# Engineering an antibody Fv against a cupin domain-containing protein

The surface covered on this cupin domain-containing protein centred on a loop rich in charged and polar residues. Nearby strands contributed several tyrosines and further charges. The binder, an antibody Fv, reached this surface with both its VH and VL domains.

Target sequence: MKIFENENLEIYEHLGDGYEPTMYYGAWRVALLNYTEKFDNITYLERHLGTDEVFVLLSGRAKLILGAEKQVVELERERIYNVRRGAWHAIKVTPDARVLIVENHDTCRENSEYQDLEEPLKLTW

Starting Fv: VH: QVQLVQSGAEVKKPGASVKVSCKAFGYTFTTSFIHWVRQAPGQGLEWVGWIRAYNGETNYAQKFQGRVTMTRDTSISTAYMELSRLRSDDTAVYYCARFVDENNADSIWGQGTMVTVSS VL: DIQMTQSPSSVSASVGDRVTIACRASESISPFLNWYQQRPGKAPQLLIYAADTLYSGVPSRFSGSGSGTDFTLTINSLQPEDFATYYCQQQYNSRTTFGGGTKLEIK

Modelled complex:
């Protein structure tokens, strides 16, 4: 949600649950991802056919689940994690996690694919 | 306010073509896929296809492949659907729509455009 | 393409009744199932998305449930304004499809 704007600056915040796109510019957008059950109890993977997806951990803890083999990578602060176009992925976060995301401005369901899991992924912290 | 506004009703003869417009207001047009859905009188909803507003990429339902052409003009935030070689069973209300998902919080449908095909 | 089968095709009910409508997909689409209400002469209006998430401004008497191939829309305590046709829609892939519709008629 945009909380301030003048001729030089816009400020956005996202205090609610889940994923929220905040600002758009040119071909890209910035989103913020907060805790919700869907990022804790992982029941499907997704992939984006028209964008890479950058993840940056701001606070708390987060794990990326990547590829057909479901490789697990725990995010560290001050690192940029670029999930490449077409890569199957999901993200698991703790309740206090805050994650910044950058991707193409028109990323949506129409240019994404999904893969149901037979049972939720069993991941621990 | 976010909305999609369509062109007015059309009456056509079999064999003609029709082009329906859909103008977007209140959001950045190029961030969306515009779907077209039709509904014959007394019938259900039938997906026709979509256009990616950003680059013009399209995807058509198999039934309409070869007869439908979707285009857009980003300078006026407008999508178009053209259906050729019309026949009487193409008589329907044609809607444009932007669907909700985890990336888009708004469900937006145009008001619909009645296309009547009669001899 | 994914086929969506709705049942029943019509249902008669009274104000205050509880009504359920079923939607079955030809393959697993969970949770990418939406429910729409369409009143005569109007564009469809979204009620539920992602199987069970209530769209903004929709009364809480509407609820969705289900997973895999089988989904249900429930209307608790039917109101006069709920007299309409209801459609399910899959958004599992980019080639979206709709169910055949369920007409809800008042007794």

All structures and binding effects described here were predicted, and none was measured. Binder residues carry the prefix VH or VL, while residues without a prefix belong to the target. Numbering runs sequentially along each chain. Every mutant was made from the baseline, the best design up to that point.

## CDR-H3 and the VL loops around R109

The first mutant, VH N103V with VL Q91Y, was predicted to bind about as tightly as the starting Fv, which remained the baseline. In CDR-H3, VH N103 had hydrogen-bonded to R29 and rested against R29 and C108. Valine, which has no polar side-chain atoms, kept only the packing against R29. In CDR-L3, VL Y91 still lay against R109, but hydrogen-bonded to it through its own backbone. The tie could have concealed opposing effects of the two substitutions.

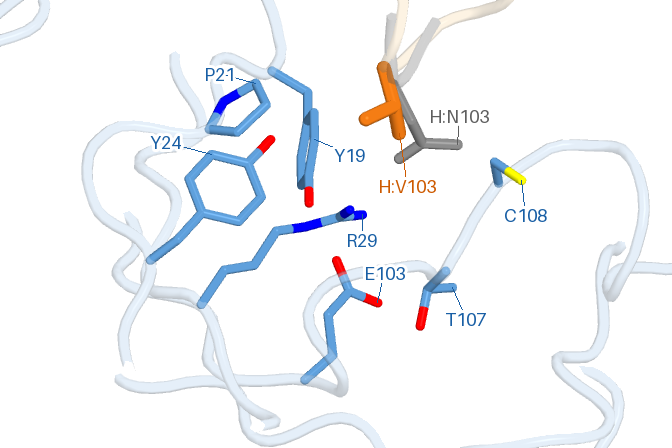
VH N103V near Y19, R29 and C108, with the old side chain in gray, the new one in orange and target residues in blue. In every panel, a dashed line is a polar contact in that particular model; the text follows the consensus of the predictions, so the two can differ.

Against the target, the mutant combining VL F32D and VL Y92F was a far worse predicted binder than the baseline. VL F32 in CDR-L1 had nestled among Y44, R109 and Y114, while VL Y92 in CDR-L3 had touched Y114 and hydrogen-bonded to its backbone. The mutant could not be placed reliably on the target. Exchanging an aromatic ring for a small charged group plausibly removed important packing, although neither substitution was tested alone.

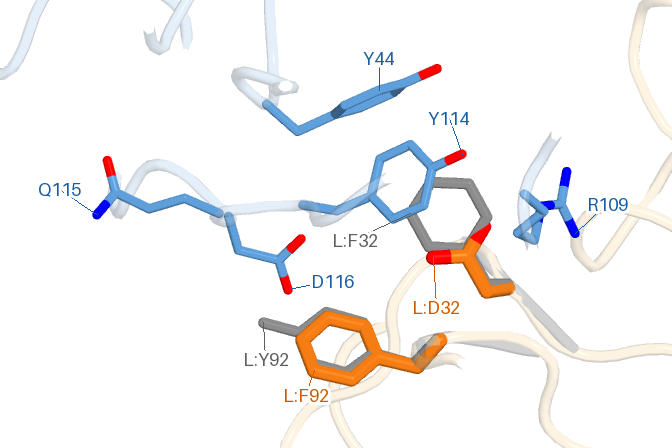
VL F32D and VL Y92F laid onto the earlier design's pose, beside Y44, R109, Y114 and D116.

In mutant VH E102D, predicted target binding was preserved, and the baseline stood. The CDR-H3 glutamate had formed a salt bridge with R109 and a hydrogen bond to Y114, but sat near the like charge of E46. The shorter aspartate gave up the hydrogen bond, avoided E46 and paired with both K38 and R109. Meanwhile, VH N103 exchanged contact with C108 for contact with Y19. Gains and losses apparently balanced.

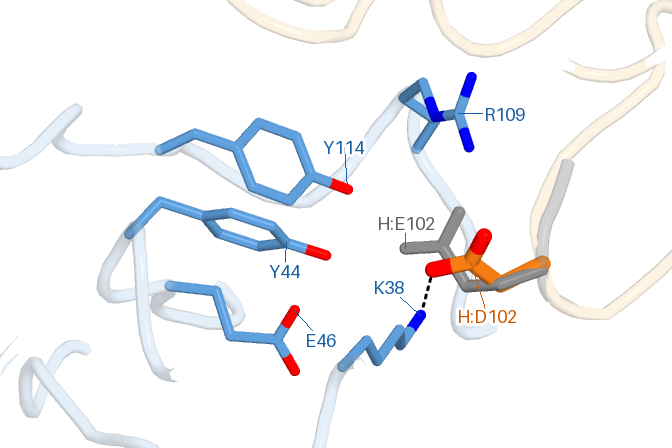
VH E102D among K38, E46, R109 and Y114.

In silico, the affinity of VL Q91Y alone declined steeply relative to the baseline. Glutamine had both packed against R109 and hydrogen-bonded to it, whereas tyrosine yielded no dependable binding geometry. The larger ring may have crowded this site. Because the same tyrosine had been tolerated alongside VH N103V, any such crowding seemed to depend on the residue in CDR-H3.

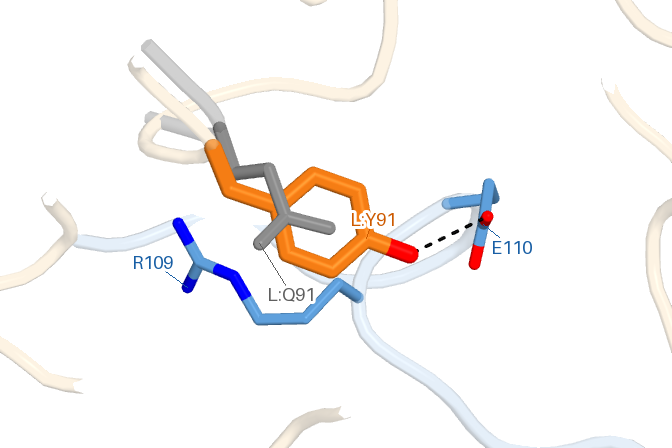
VL Q91Y beside R109 and E110.

## CDR-H1 and the CDR3 loops, from Y24 to E110

VH T28I probably left the Fv binding more tightly, according to the prediction, and this mutant became the baseline. The threonine in CDR-H1 had made no lasting contact with the target. Isoleucine reached Y24, offering a nonpolar surface suited to an aromatic ring, and nearby VH T30 gained a hydrogen bond to H105. Either contact could have contributed to the improvement.

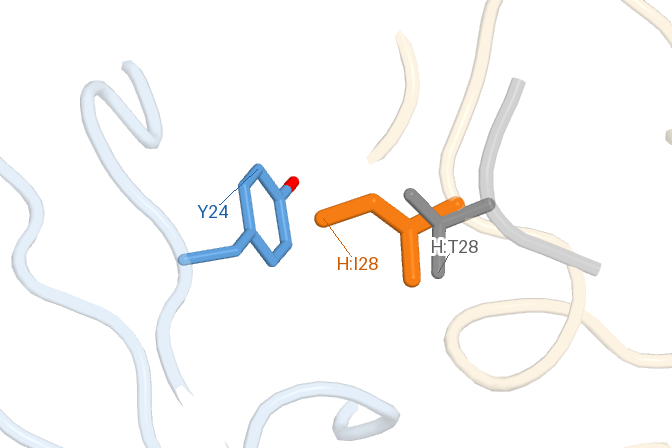
VH T28I next to Y24.

On this background, the VH E102D mutant was computed to be about as good a binder as the baseline, and it was not retained. Here glutamate already formed salt bridges with K38 and R109, and aspartate reproduced them. VH N103 lost its hydrogen bond to R29 and its packing against C108 without an evident penalty.

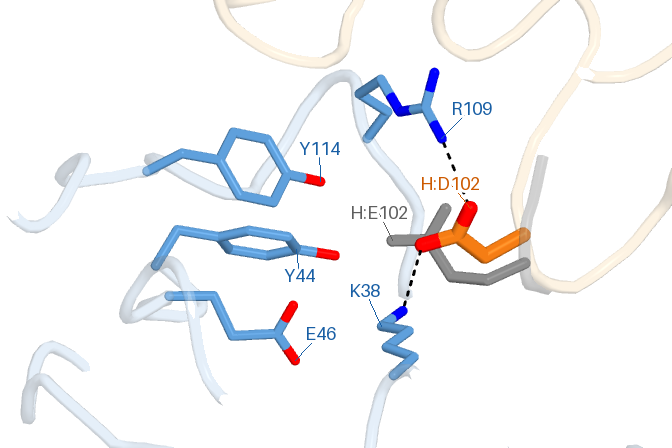
VH E102D with K38, Y44, R109 and Y114.

With VL S94I, expected target binding diminished, so serine stayed. Both side chains lay against E110 from CDR-L3, and the only contact lost was that of VH N103 with C108. A bulky hydrocarbon may have been a poor neighbour for a carboxylate that prefers water or polar partners, but the contacts did not settle the cause.

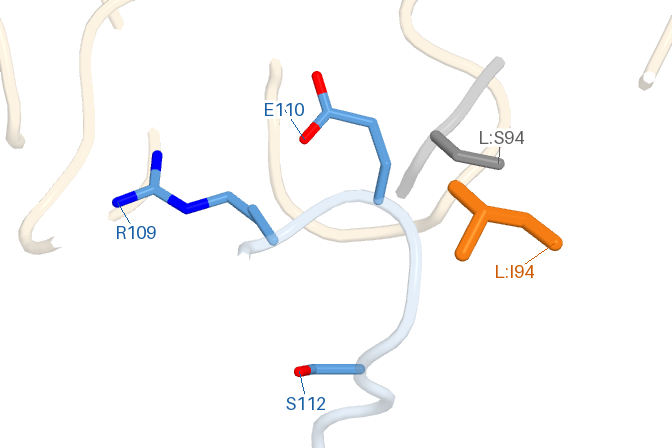
VL S94I near R109, E110 and S112.

The computed affinity of VH T31N improved over the baseline, and the substitution was carried forward with VH T28I. Threonine had leaned against Y24 and H105. Asparagine kept the Y24 contact and hydrogen-bonded to H105, a natural partner for an amide. At the same time, VH T30 lost its hydrogen bonding to H105, and VH I28 no longer touched Y24. The loop seemed to have traded its earlier contacts for a more favourable arrangement centred on VH N31.

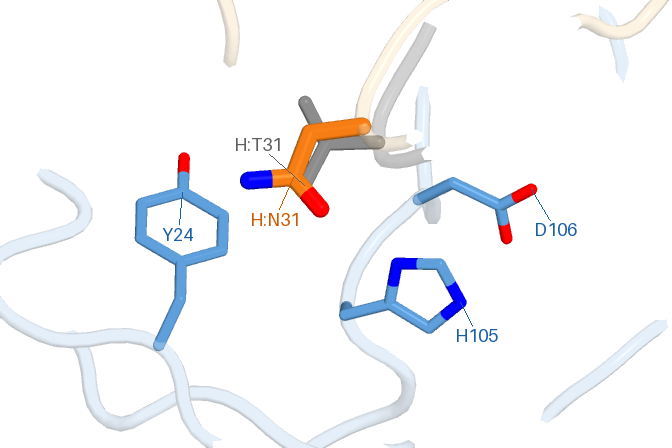
VH T31N beside Y24, H105 and D106.

Introduced into this new baseline, VH E102D was expected to leave binding about as tight as before, and glutamate was kept. The longer side chain had paired with R109 while lying close to E46, whereas aspartate paired with K38 alone. Across these backgrounds, either acid found a basic partner, which may explain why side-chain length mattered so little.

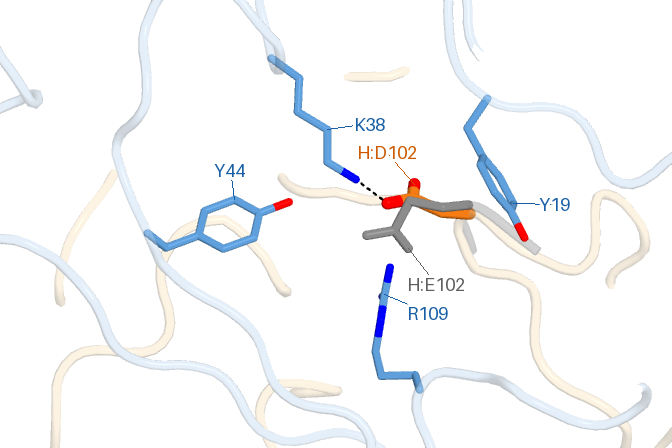
VH E102D among Y19, K38, Y44 and R109.

## The strand from Y114 to D116

The mutant carrying VL I29V and VL Y92R was a better predicted binder than the baseline, and both substitutions were adopted. Neither isoleucine nor valine at VL position 29 made persistent contact with the target. VL R92 preserved the tyrosine's packing against Y114 and its hydrogen bond to that residue's backbone, while adding a salt bridge to D116. Elsewhere, VH N103 gained a hydrogen bond to the T107 backbone, and VL Q91 ceased packing against R109. The new charge pair offered the simplest explanation, but an indirect contribution from VL V29 could not be excluded.

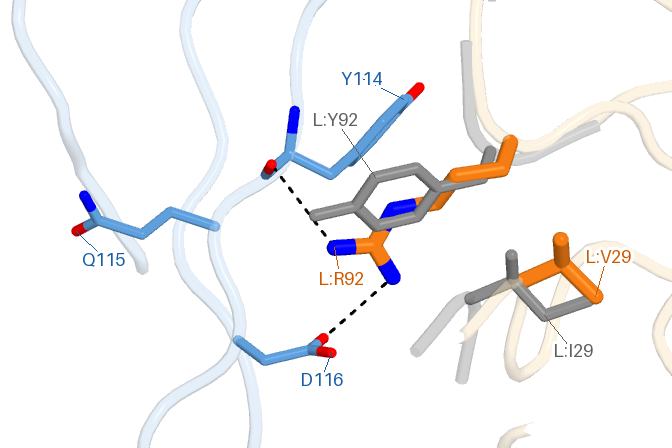
VL I29V and VL Y92R with Y114, Q115 and D116.

In the mutant pairing VH D101A with VL R92K, modelled binding was diminished, leaving the baseline unchanged. Alanine in CDR-H3 still touched R109 and removed a negative charge from beside E110, but it lost the aspartate's hydrogen bond to the R109 backbone. Lysine kept the D116 salt bridge and Y114 packing, yet lost the hydrogen bond to the Y114 backbone. VH N103 also gave up its bond to R29 and settled against Y19 and P21. The missing hydrogen bonds may have outweighed the relief of repulsion, though the cost could not be assigned to either substitution.

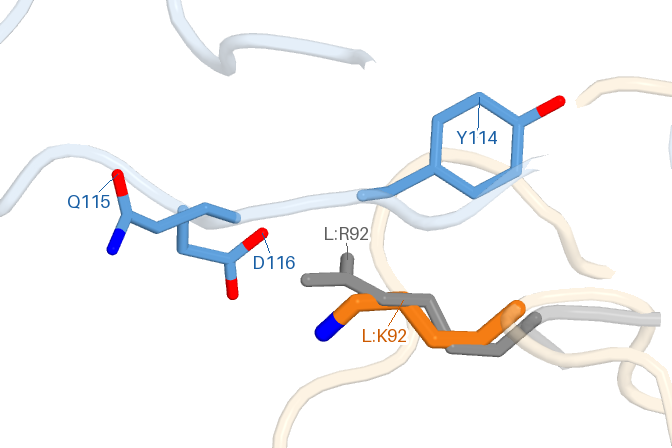
VL R92K alongside Y114, Q115 and D116.

## The loop from H105 to N111 and its neighbouring tyrosines

In silico, the affinity of VH Y54Q was on par with the baseline, which kept its tyrosine. From CDR-H2, glutamine rested against H105 just as the ring had done. This contact therefore appeared not to require an aromatic side chain.

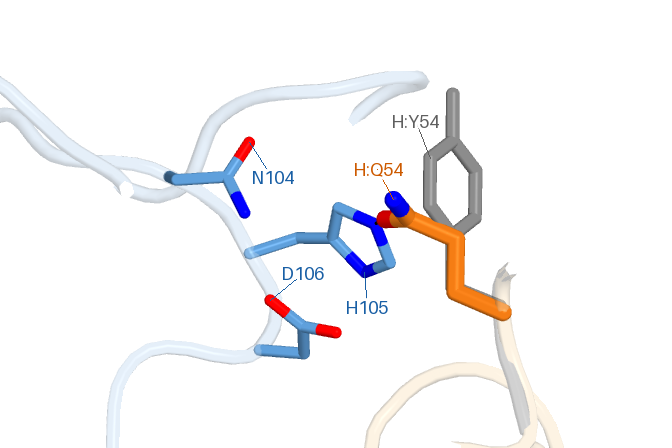
VH Y54Q near N104, H105 and D106.

VL S94D was predicted to leave the Fv binding about as tightly, and it was not adopted. Aspartate touched E110 as serine had, despite the like charges. VH W50 lost its contact with E110, while VH N103 gained a hydrogen bond to Y19. Taken with the isoleucine mutant, this suggested that small size or polarity mattered more than charge at VL position 94.

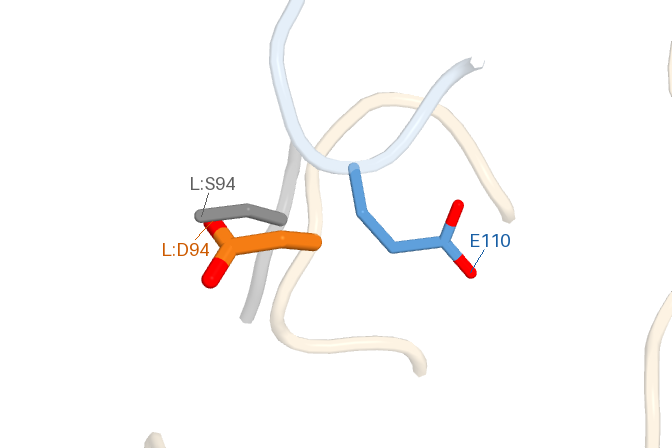
VL S94D next to E110.

The VL F32N mutant was modelled as a worse binder of the target than the baseline and was set aside. Phenylalanine had spanned Y44, R109 and Y114, but asparagine reached only Y114. Renewed packing of VL Q91 against R109 did not make up the difference. A broad ring suits a site lined by tyrosines and an arginine, and its loss could also have contributed to the earlier result with VL F32D.

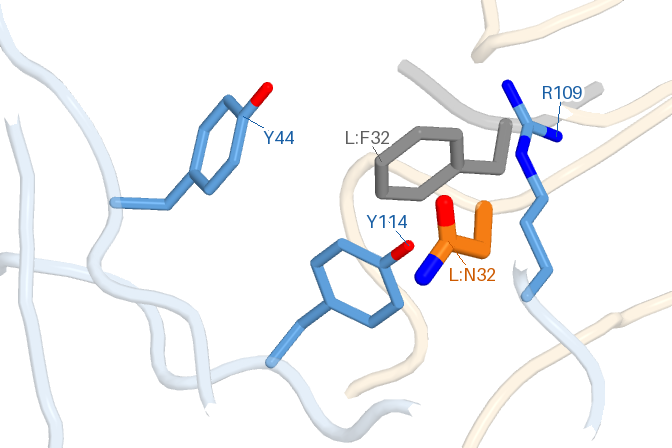
VL F32N among Y44, R109 and Y114.

In mutant VH F33K, predicted binding was greatly diminished, and the baseline stood. The CDR-H1 phenylalanine had covered C108, E110 and N111, while the lysine mutant gave no trustworthy bound structure from which to read contacts. Although lysine might seem a good partner for E110, its flexible, charged chain probably could not replace the flat surface on which the target loop had rested.

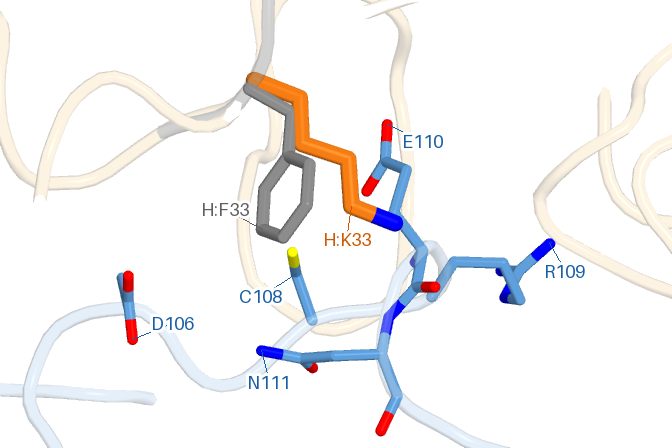
VH F33K laid onto the earlier design's pose, near C108, E110 and N111.

## The interface as a whole

The best design carried VH T28I, VH T31N, VL I29V and VL Y92R. It was predicted to bind far better than the starting Fv, with moderate confidence in the modelled interface.

Final Fv: VH: QVQLVQSGAEVKKPGASVKVSCKAFGYIFTNSFIHWVRQAPGQGLEWVGWIRAYNGETNYAQKFQGRVTMTRDTSISTAYMELSRLRSDDTAVYYCARFVDENNADSIWGQGTMVTVSS VL: DIQMTQSPSSVSASVGDRVTIACRASESVSPFLNWYQQRPGKAPQLLIYAADTLYSGVPSRFSGSGSGTDFTLTINSLQPEDFATYYCQQQRNSRTTFGGGTKLEIK

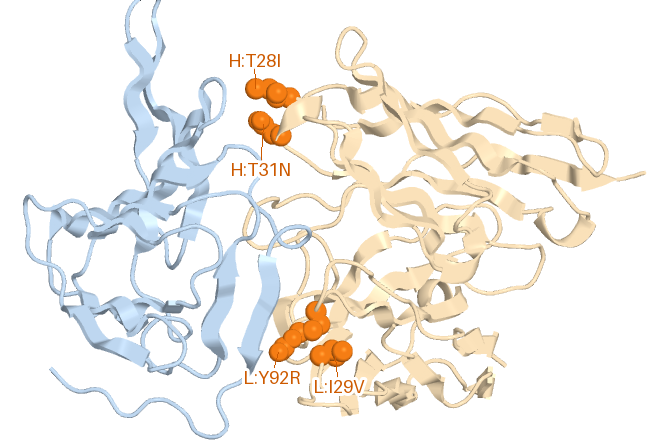
The whole final complex, with the target in pale blue, the binder in pale orange and the side chains that differ from the start as orange spheres.

The predictions favoured aromatic rings at VH 33, against the central loop, and at VL 32, among Y44, R109 and Y114. They also favoured asparagine at VH 31 to hydrogen-bond with H105 and, in company with VL V29, arginine at VL 92 to engage both D116 and the Y114 backbone. Isoleucine at VH 28 helped when introduced, although its Y24 contact did not persist. VH D101 and VL Q91 supplied hydrogen bonds to R109. VH H35 and VH W50 met E110, and VH R52 paired with D106, but these positions were never varied.

There was latitude for either acid at VH 102, glutamine at VH 54 and a small polar residue at VL 94. The predictions disfavoured polar or charged replacements for the two phenylalanines, isoleucine at VL 94, tyrosine alone at VL 91, and the joint loss of hydrogen bonds to the R109 and Y114 backbones.